# Mutating an antibody against a Bacteroidales sorting domain protein

Our target was the secretion system C-terminal sorting domain-containing protein from a Bacteroidales bacterium.

Target sequence: MKKLKSGSSTSKGSTNSKSDAEETNSNSATLEQNTPNPFTQKTEIRFFIPEAFSHAMIYIYNMRGMQIKSISIPEKGYGTITINGSDLQAGMYLYTLIVDGKEVDTKRMILTQ

Starting antibody Fv, with the heavy and light chains each numbered sequentially: VH: DVQLQESGPSLVKPSQTLSLTCSVTGDSNTFGFRSWIRKFPGNRLEYMGYVFSASFKEYNPSLKSRISITRDTSKNQYYLDLNSVTTEDTATYYCANYPGDYWGQGTLVTVSA VL: DIVLTQSPATLSVTPGNSVSLSCRASQSVYSFLHWYQQKSHESPRLLIKYASERDSGIPSRFRGRGRGTRFRLSINSVETEDFGMYFCQQSIGDVSTFGGGTKLEIK

Computed backbone of the complex, before any changes:
């Protein structure tokens, strides 16, 4: 069961459209469950990084707690990263969103084959 | 060599909190996910839950309102707290790595008035 | 919850004969299914991980098969030290679960 969830859904009535597909709460970063999960070839992790924050990273850990991947997220707003199953052994992994040095959320993903 | 050792009381009164400690020695690479499992009289095993970090842990739904699993990485220890115990919580308690390649020797806890 | 149903509950066997134990999952666990042996007064011992991979030091008479929802553990030519409880475990759900166990006993 996912423990921490941060919904950011409050919108501003700004007419400057850069990435305005939906109204969001600009104060909270969010991390979504990867899709598909389980995956075999690749999966996508979607997230939101508020404009107020400077640094965002996603770290991937195996079941032994070893960090096996670190991914810098340079842009603010909604984003997506792709994880290729060919880069990993089949198994269970955690991925954690860290924004300005603080853990926002952690999700579990499952690579089958 | 990785070793896990349970410690704590062998007798607890009904309505009290059962508190156990697992001490881990050896290779720290196996210290990622930390779990508690118990065996009831009659040879039934129940997976109680695991902890990875302060923000990522999962509990058996049947125990969710009464269980807490925490860890102290500086001491290589992790803990089980089970609130409001009854005689039905009498079992041998094991600490183990997730999913279960290393196990402690187990400690029998009896809940009785 | 992913329910694991083991059958039979008890197997009586003469040493030297072979047996096969069943574990059925209520939904696919892919290959994330593990087998344990537990003898009296001992902690569980991992035998087979990921459906078919023997753990280090496990004799070749133990063999796991299966994928998805149906799994078997075979023990060829049962030896006297093999008697005890056998459990399957899935590790793909949010929380792991065990089967109810099969007791292997001397006939």
């Amino acid at each position: 069961m996912k423990k921490l969830k941060s919904g950011s859904s409050t919108s501003k009535g700004s007419t400057n459209s850069k990435s305005d597909a939906e109204e969001t709460n600009s104060n909270s970063a969010t991390l979504e469950q990867n899709t598909p999960n389980p995956f075999t070839q690749k999966t996508e992790i979607r997230f939101f990084i508020p404009e107020a924050f400077s640094h965002a990273m996603i770290y991937i850990y195996n079941m032994r707690g070893m960090q096996i991947k670190s991914i810098s997220i340079p842009e603010k707003g909604y984003g997506t990263i792709t994880i290729n199953g060919s880069d990993l052994q089949a198994g269970m992994y955690l991925y954690t969103l860290i924004v300005d040095g603080k853990e926002v959320d952690t999700k579990r993903m499952i690579l089958t084959q | 060599d990785v070793q896990l050792q349970e410690s704590g009381p062998s007798l607890v009164k009904p309505s009290q909190t059962l508190s156990l400690t697992c001490s881990v020695t050896g290779d720290s690479n196996t210290f990622g996910f930390r779990s508690w499992i118990r065996k009831f009289p009659g040879n039934r095993l129940e997976y109680m839950g695991y902890v990875f970090s302060a923000s990522f842990k999962e509990y058996n739904p049947s125990l969710k309102s009464r269980i807490s699993i925490t860890r102290d990485t500086s001491k290589n220890q992790y803990y089980l707290d089970l609130n409001s115990v009854t005689t039905e919580d009498t079992a041998t308690y094991y600490c183990a790595n997730y999913p279960g390649d290393y196990w402690g020797q187990g400690t029998l806890v009896t809940v009785s008035a | 919850d992913i329910v694991l149903t083991q059958s039979p509950a008890t197997l009586s066997v003469t040493p030297g004969n072979s047996v096969s134990l069943s574990c059925r999952a209520s939904q696919s666990v892919y290959s994330f299914l593990h087998w344990y042996q537990q003898k009296s007064h001992e902690s569980p011992r991992l035998l087979i991980k990921y459906a078919s991979e023997r753990d280090s030091g496990i004799p070749s008479r133990f063999r796991g098969r299966g994928r998805g929802t149906r799994f078997r553990l075979s023990i060829n030519s049962v030896e006297t030290e093999d008697f005890g409880m056998y459990f399957c475990q899935q590790s793909i759900g949010d929380v792991s679960t065990f089967g109810g166990g099969t007791k292997l006993e001397i006939k």

Every structure and every effect on binding described here was computed, and none was measured.

## Heavy S53N

We begin with heavy S53N, which left predicted binding essentially unchanged. The serine had only grazed the target's Glu103, whereas the longer asparagine lay against it and hydrogen-bonded to both Glu103 and Thr106. Those bonds brought no clear gain, perhaps because polar groups must give up water to form them. We kept the starting design as the parent sequence.

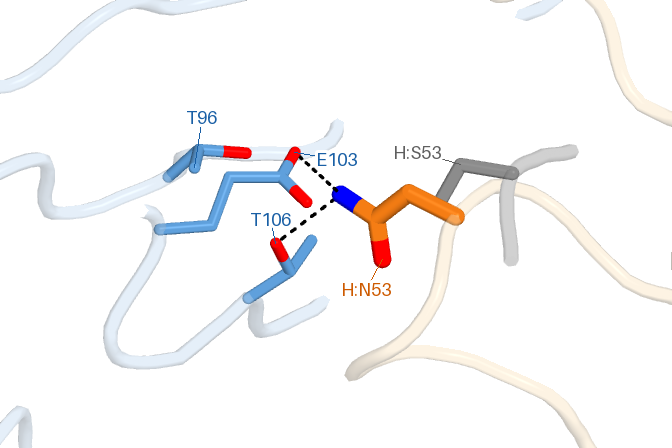
Heavy S53N beside target Thr96, Glu103 and Thr106, with the old side chain gray, the new one orange and the target's residues blue. These views use one predicted model apiece and draw its polar contacts as dashes; a bond that most other predictions lack is treated as absent in the text.

## Heavy S53K

Heavy S53K was also about as good a predicted binder as the parent sequence. The lysine formed a salt bridge with the target's Glu103 and hydrogen-bonded to its Tyr61. But the pose shifted, and heavy Ser55 lost its own bond to Glu103, so one interaction may simply have replaced another. The serine stayed.

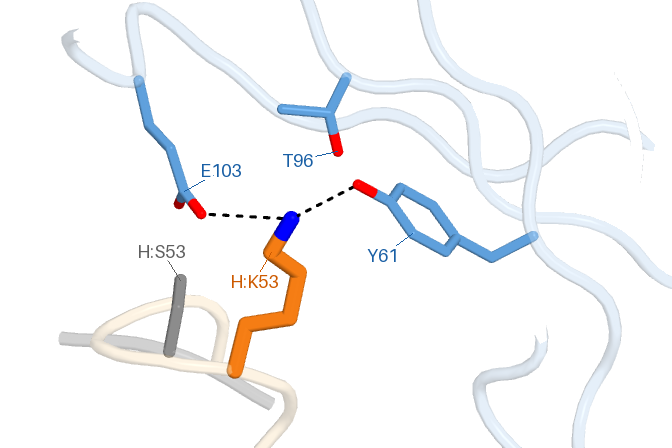
Heavy S53K near target Tyr61, Thr96 and Glu103, with the old binder laid onto the new pose.

## Heavy G32E and light I92F

Pairing heavy G32E with light I92F made no real difference in silico. The glutamate, like the glycine before it, hardly reached the target's Arg64 and Gly65. The phenylalanine retained the isoleucine's contact with target Ile110 and its backbone hydrogen bond to Arg108, while extending to Pro38 and Met92. Despite this broader coverage, neither mutation was adopted here.

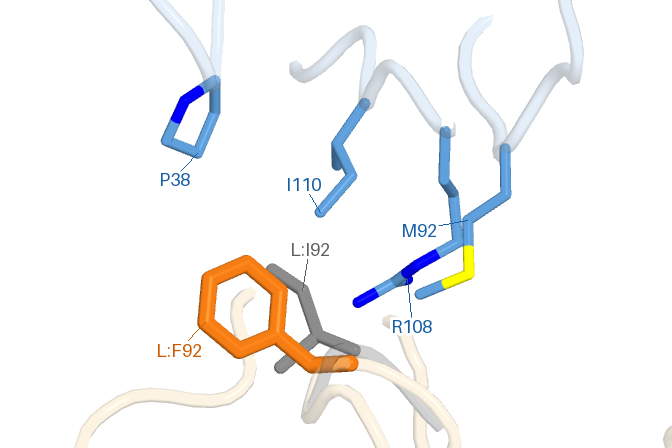
Light I92F with target Pro38, Met92, Arg108 and Ile110.

## Heavy P99L and light I92F

With heavy P99L and light I92F together, predicted binding was improved. The proline had made no steady contact, but the leucine settled against the target's Met63. The phenylalanine again added target Pro38 to the contact with Ile110, and in the shifted pose heavy Ser53 hydrogen-bonded to target Glu103.

Burying more hydrophobic surface is a plausible explanation. The previous mutant hints that the leucine mattered, although neither mutation was tested alone. Both entered the parent sequence.

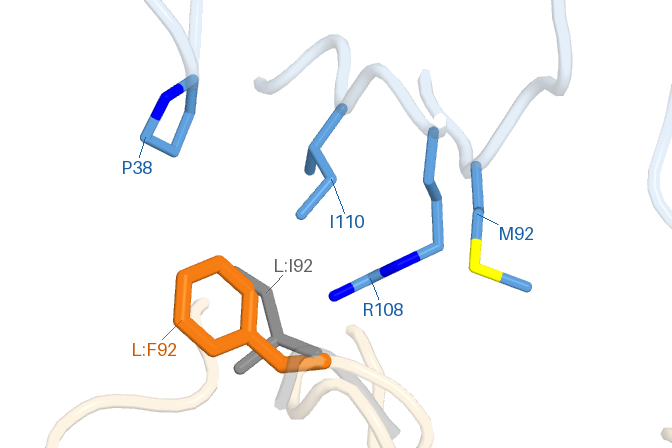
Light I92F among target Pro38, Met92, Arg108 and Ile110.

## Light D94F

Light D94F gave a poorer predicted binder. The aspartate had formed a salt bridge with the target's Arg108, and the phenylalanine scarcely met that residue. A hydrophobic ring probably made a poor substitute for an acid beside this positive charge, so we retained the aspartate.

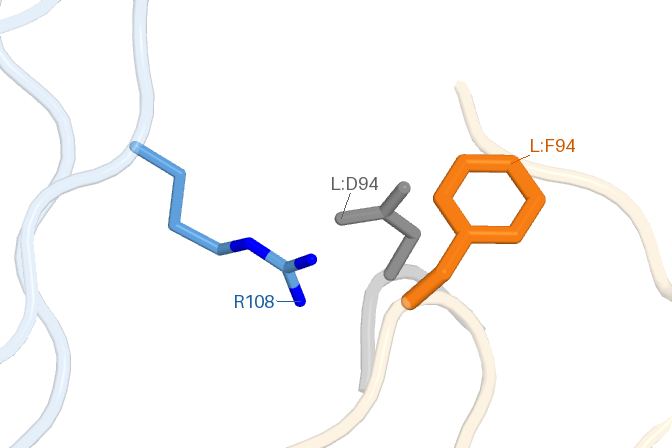
Light D94F next to target Arg108.

## Heavy F33W and heavy D101S

The mutant carrying heavy F33W and heavy D101S underperformed in silico. The tryptophan still touched the target's Met63 and Leu94 and hydrogen-bonded to the Met63 backbone, but it lost Met92 as the pose moved. Meanwhile, the serine gave up the aspartate's salt bridge with target Arg64 and found no steady partner. Either the extra bulk or the missing charge could have been responsible, and we dropped both mutations.

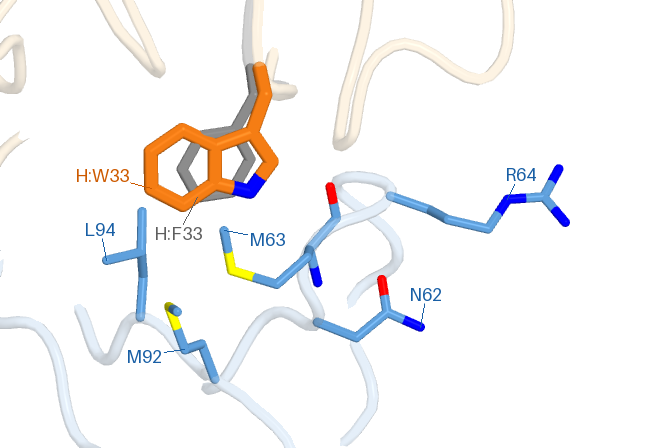
Heavy F33W with target Asn62, Met63, Arg64, Met92 and Leu94.

## Heavy S55M

After heavy S55M, predicted binding was about the same. The serine's hydrogen bond to the target's Glu103 gave way to a simple packing contact between methionine and that glutamate. Apparently the bond was replaceable, but the exchange offered no reason to alter the parent sequence.

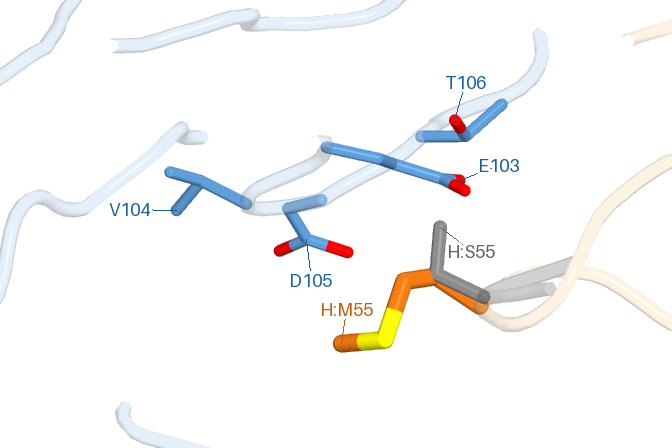
Heavy S55M alongside target Glu103, Val104, Asp105 and Thr106.

## Heavy F52Y and heavy L99V

Combining heavy F52Y with heavy L99V was expected to reduce affinity. The tyrosine stayed on the target's Leu94 but traded Tyr61 for Gly65, and the shorter valine no longer held Met63. The pose shifted too, and heavy Ser53 lost its bond to target Glu103. Two hydrophobic contacts had gone at once, so we could not blame either mutation alone. Neither was kept.

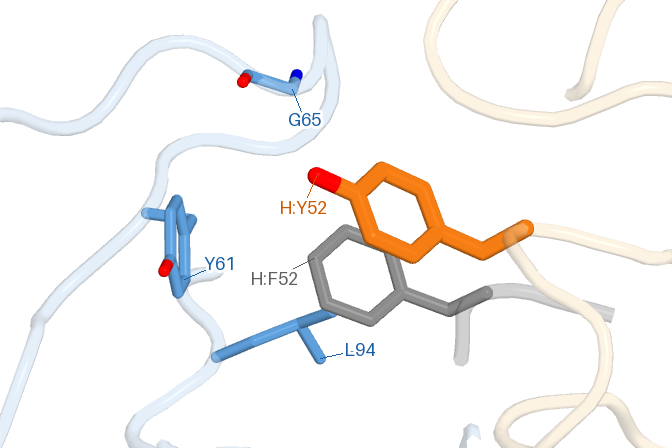
Heavy F52Y near target Tyr61, Gly65 and Leu94.

## Heavy F52S, light Y30V and light S91Y

Heavy F52S, light Y30V and light S91Y together produced a far poorer predicted binder. Without its ring, heavy position 52 let go of the target's Tyr61 and Leu94, while the valine barely reached Thr112, where light Tyr30 had rested. The new tyrosine did gain target Met63 and Met92, plus a backbone hydrogen bond to Arg108.

However, the pose moved, and heavy Ser55, heavy Phe56 and light Phe92 all lost interactions. Removing two aromatic contacts may have cost more than the new ring could repay. We discarded the set.

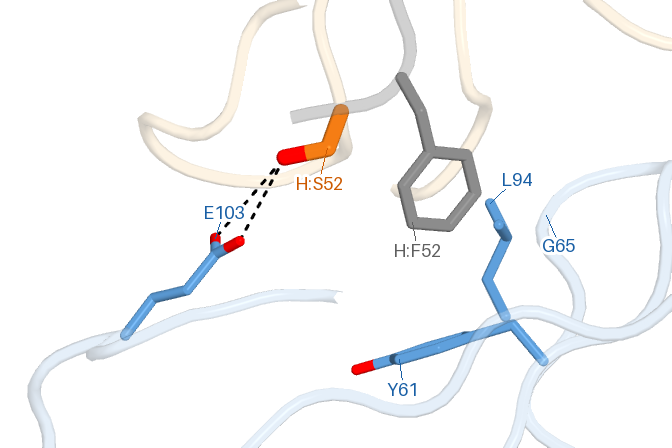
Heavy F52S with target Tyr61, Gly65, Leu94 and Glu103.

## Heavy Y50N, heavy S53L and heavy F56Q

Predicted binding was reduced by the combination of heavy Y50N, S53L and F56Q. Position 50 remained marginal to the interface. The leucine exchanged a hydrogen bond to the target's Glu103 for packing against Tyr61, Thr96 and Glu103, and the glutamine left Leu94 while hydrogen-bonding to Thr106.

Locally, that looked respectable. But in the shifted pose, light Tyr30 lost target Thr112, and light Phe92 and Asp94 lost their bonds to Arg108. The heavy chain's gains seemed to come at the light chain's expense, and the parent sequence stood.

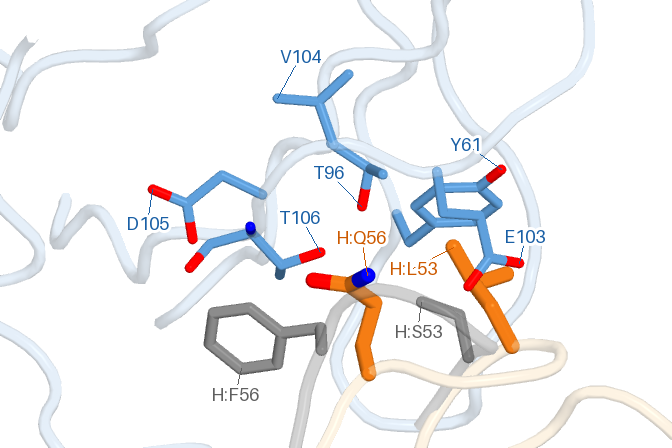
Heavy F56Q and S53L near target Tyr61, Thr96, Glu103 and Thr106, with the old binder laid onto the new pose.

## Light F92W

Light F92W underperformed the parent sequence in silico. The tryptophan preserved the phenylalanine's contacts with the target's Pro38, Ile110 and Arg108, and even added Thr112. The pose shifted, possibly to accommodate the larger ring, but the contacts themselves did not explain the decline. Phenylalanine stayed.

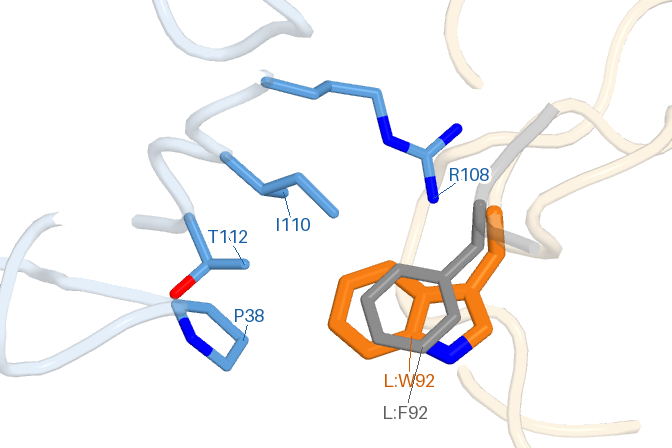
Light F92W with target Pro38, Arg108, Ile110 and Thr112.

## Light D94E

Light D94E left predicted binding roughly where it was. The glutamate only brushed the target's Arg108, so the salt bridge was gone, and light Lys49 came close to the like-charged target Arg64. Recall that phenylalanine lost the same bridge and fared worse. An acidic, water-friendly side chain may therefore have mattered more than the exact pairing. We stayed with aspartate.

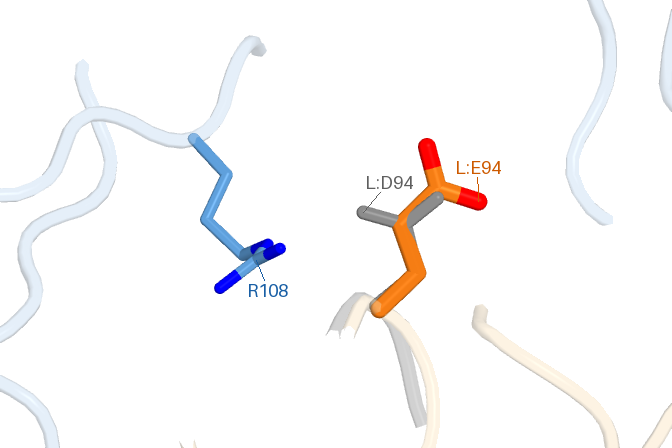
Light D94E beside target Arg108, with the old binder laid onto the new pose.

## Heavy S53Y

Heavy S53Y was expected to reduce affinity. The tyrosine lay against the target's Ile98 and Glu103 but gave up the serine's hydrogen bond, and light Lys49 again approached target Arg64. Asparagine and lysine had been tolerated here in the starting design, and both made polar interactions with Glu103. Covering that acid without bonding to it may have been the problem, and the mutation was set aside.

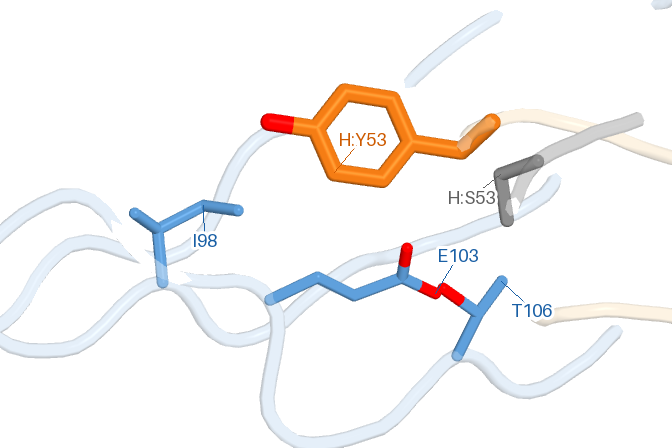
Heavy S53Y near target Ile98, Glu103 and Thr106.

## Heavy F33V

Heavy F33V yielded a far better predicted binder. The phenylalanine had touched the target's Met63, Met92 and Leu94. The valine kept only Met63, but formed a backbone-to-backbone hydrogen bond with it, one present in the starting design and absent from the parent sequence. As the pose adjusted, heavy Leu99 reached target Arg64 and light Ser91 gained a backbone hydrogen bond to Arg108.

Why would a smaller residue help? The ring may have kept the two surfaces from seating closely, which would also fit the poor showing of the tryptophan-containing mutant. Valine joined the parent sequence.

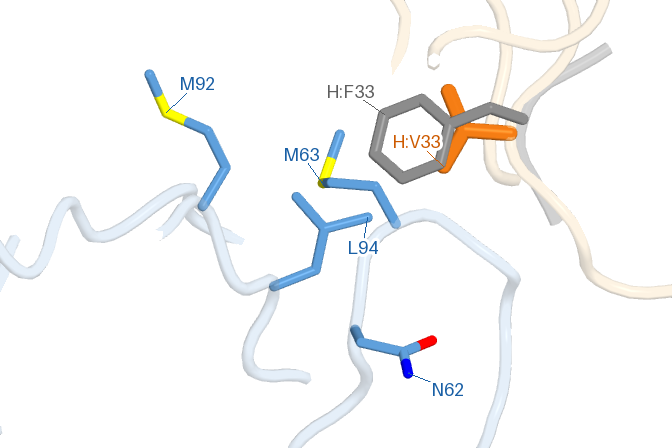
Heavy F33V with target Asn62, Met63, Met92 and Leu94.

## Heavy F31R, heavy S55T and heavy F56L

The mutant with heavy F31R, S55T and F56L outperformed the parent sequence in silico. Heavy Phe31 had hardly engaged the target, whereas arginine lay against Tyr61 and Gly65 and formed a salt bridge with Glu103. Threonine preserved the serine's hydrogen bonds to target Glu103 and Thr106 while adding contact with Val104 and Asp105. Leucine held target Leu94 and Thr106 but relinquished Lys107 and Arg108.

Elsewhere, heavy Tyr98 and light Ser91 picked up target Met92. The new salt bridge was an appealing explanation, but no mutant isolated it. All three mutations were carried forward.

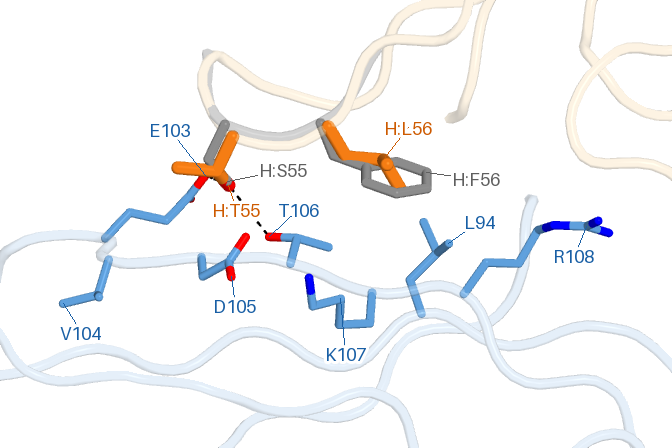
Heavy S55T and F56L along target Leu94 and the stretch from Glu103 to Arg108.

## Heavy F52M, light Y30H and light S91D

With heavy F52M, light Y30H and light S91D, predicted binding was reduced. The methionine kept the target's Leu94 and Thr106 but lost Tyr61, and the histidine kept Thr112 but lost Pro38. The aspartate retained the backbone bond to target Arg108, yet both it and heavy Tyr98 lost contact with Met92. Thinner hydrophobic coverage probably contributed, and we kept none of these mutations.

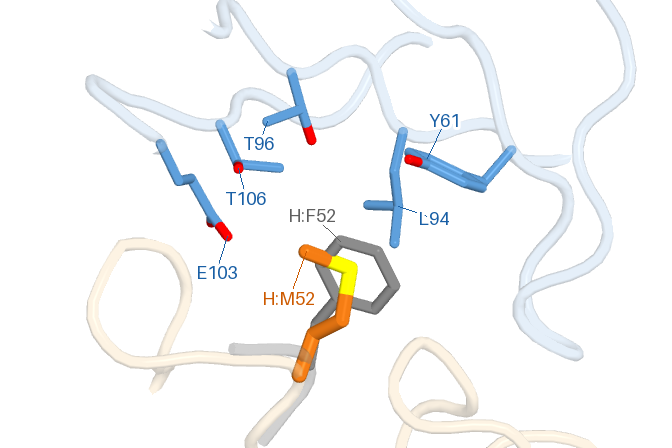
Heavy F52M with target Tyr61, Leu94, Thr96, Glu103 and Thr106.

## The resulting design and what the target wants

The best design carried heavy F31R, F33V, S55T, F56L and P99L, together with light I92F. It was a far better predicted binder than the starting antibody, and its interface was modelled with confidence.

Final sequences: VH: DVQLQESGPSLVKPSQTLSLTCSVTGDSNTRGVRSWIRKFPGNRLEYMGYVFSATLKEYNPSLKSRISITRDTSKNQYYLDLNSVTTEDTATYYCANYLGDYWGQGTLVTVSA VL: DIVLTQSPATLSVTPGNSVSLSCRASQSVYSFLHWYQQKSHESPRLLIKYASERDSGIPSRFRGRGRGTRFRLSINSVETEDFGMYFCQQSFGDVSTFGGGTKLEIK

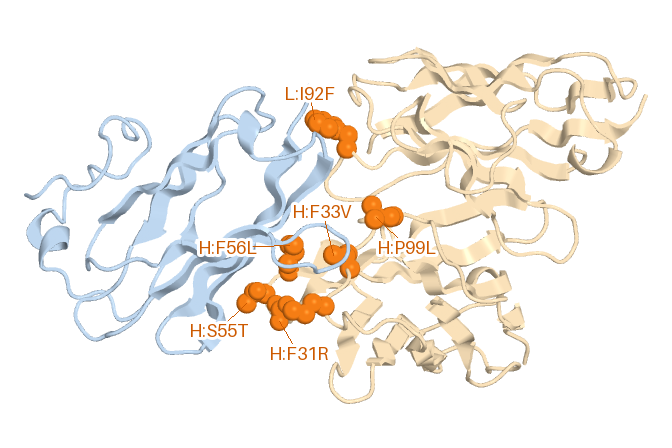
The whole final complex, with the target pale blue, the binder pale orange and the side chains that differ from the start as orange spheres.

So what did the predictions favor? First came hydrophobic coverage with side chains of the right size. Heavy Val33, Tyr98 and Leu99 gathered around the target's Met63, heavy Phe52 and Leu56 covered its Leu94, and light Tyr30, Phe32 and Phe92 spanned the patch containing its Pro38, Ile110 and Thr112. The clearest single lesson was to prefer a compact valine over phenylalanine at heavy position 33.

Second, the favored design gave the target's charges suitable partners. Its Glu103 met heavy Arg31 and the hydroxyls of heavy Ser53 and Thr55, while its Arg64 paired with heavy Asp101. Its Arg108 met light Asp94, where glutamate was also tolerated, and made backbone hydrogen bonds with light residues 91 to 93.

The predictions argued against tyrosine at heavy 53, tryptophan at light 92 and phenylalanine at light 94. They also disfavored every mutant that replaced heavy Phe52 or light Tyr30, although those mutations never came alone. Throughout, added contacts at one position were a poor guide unless the rest of the interface stayed well seated.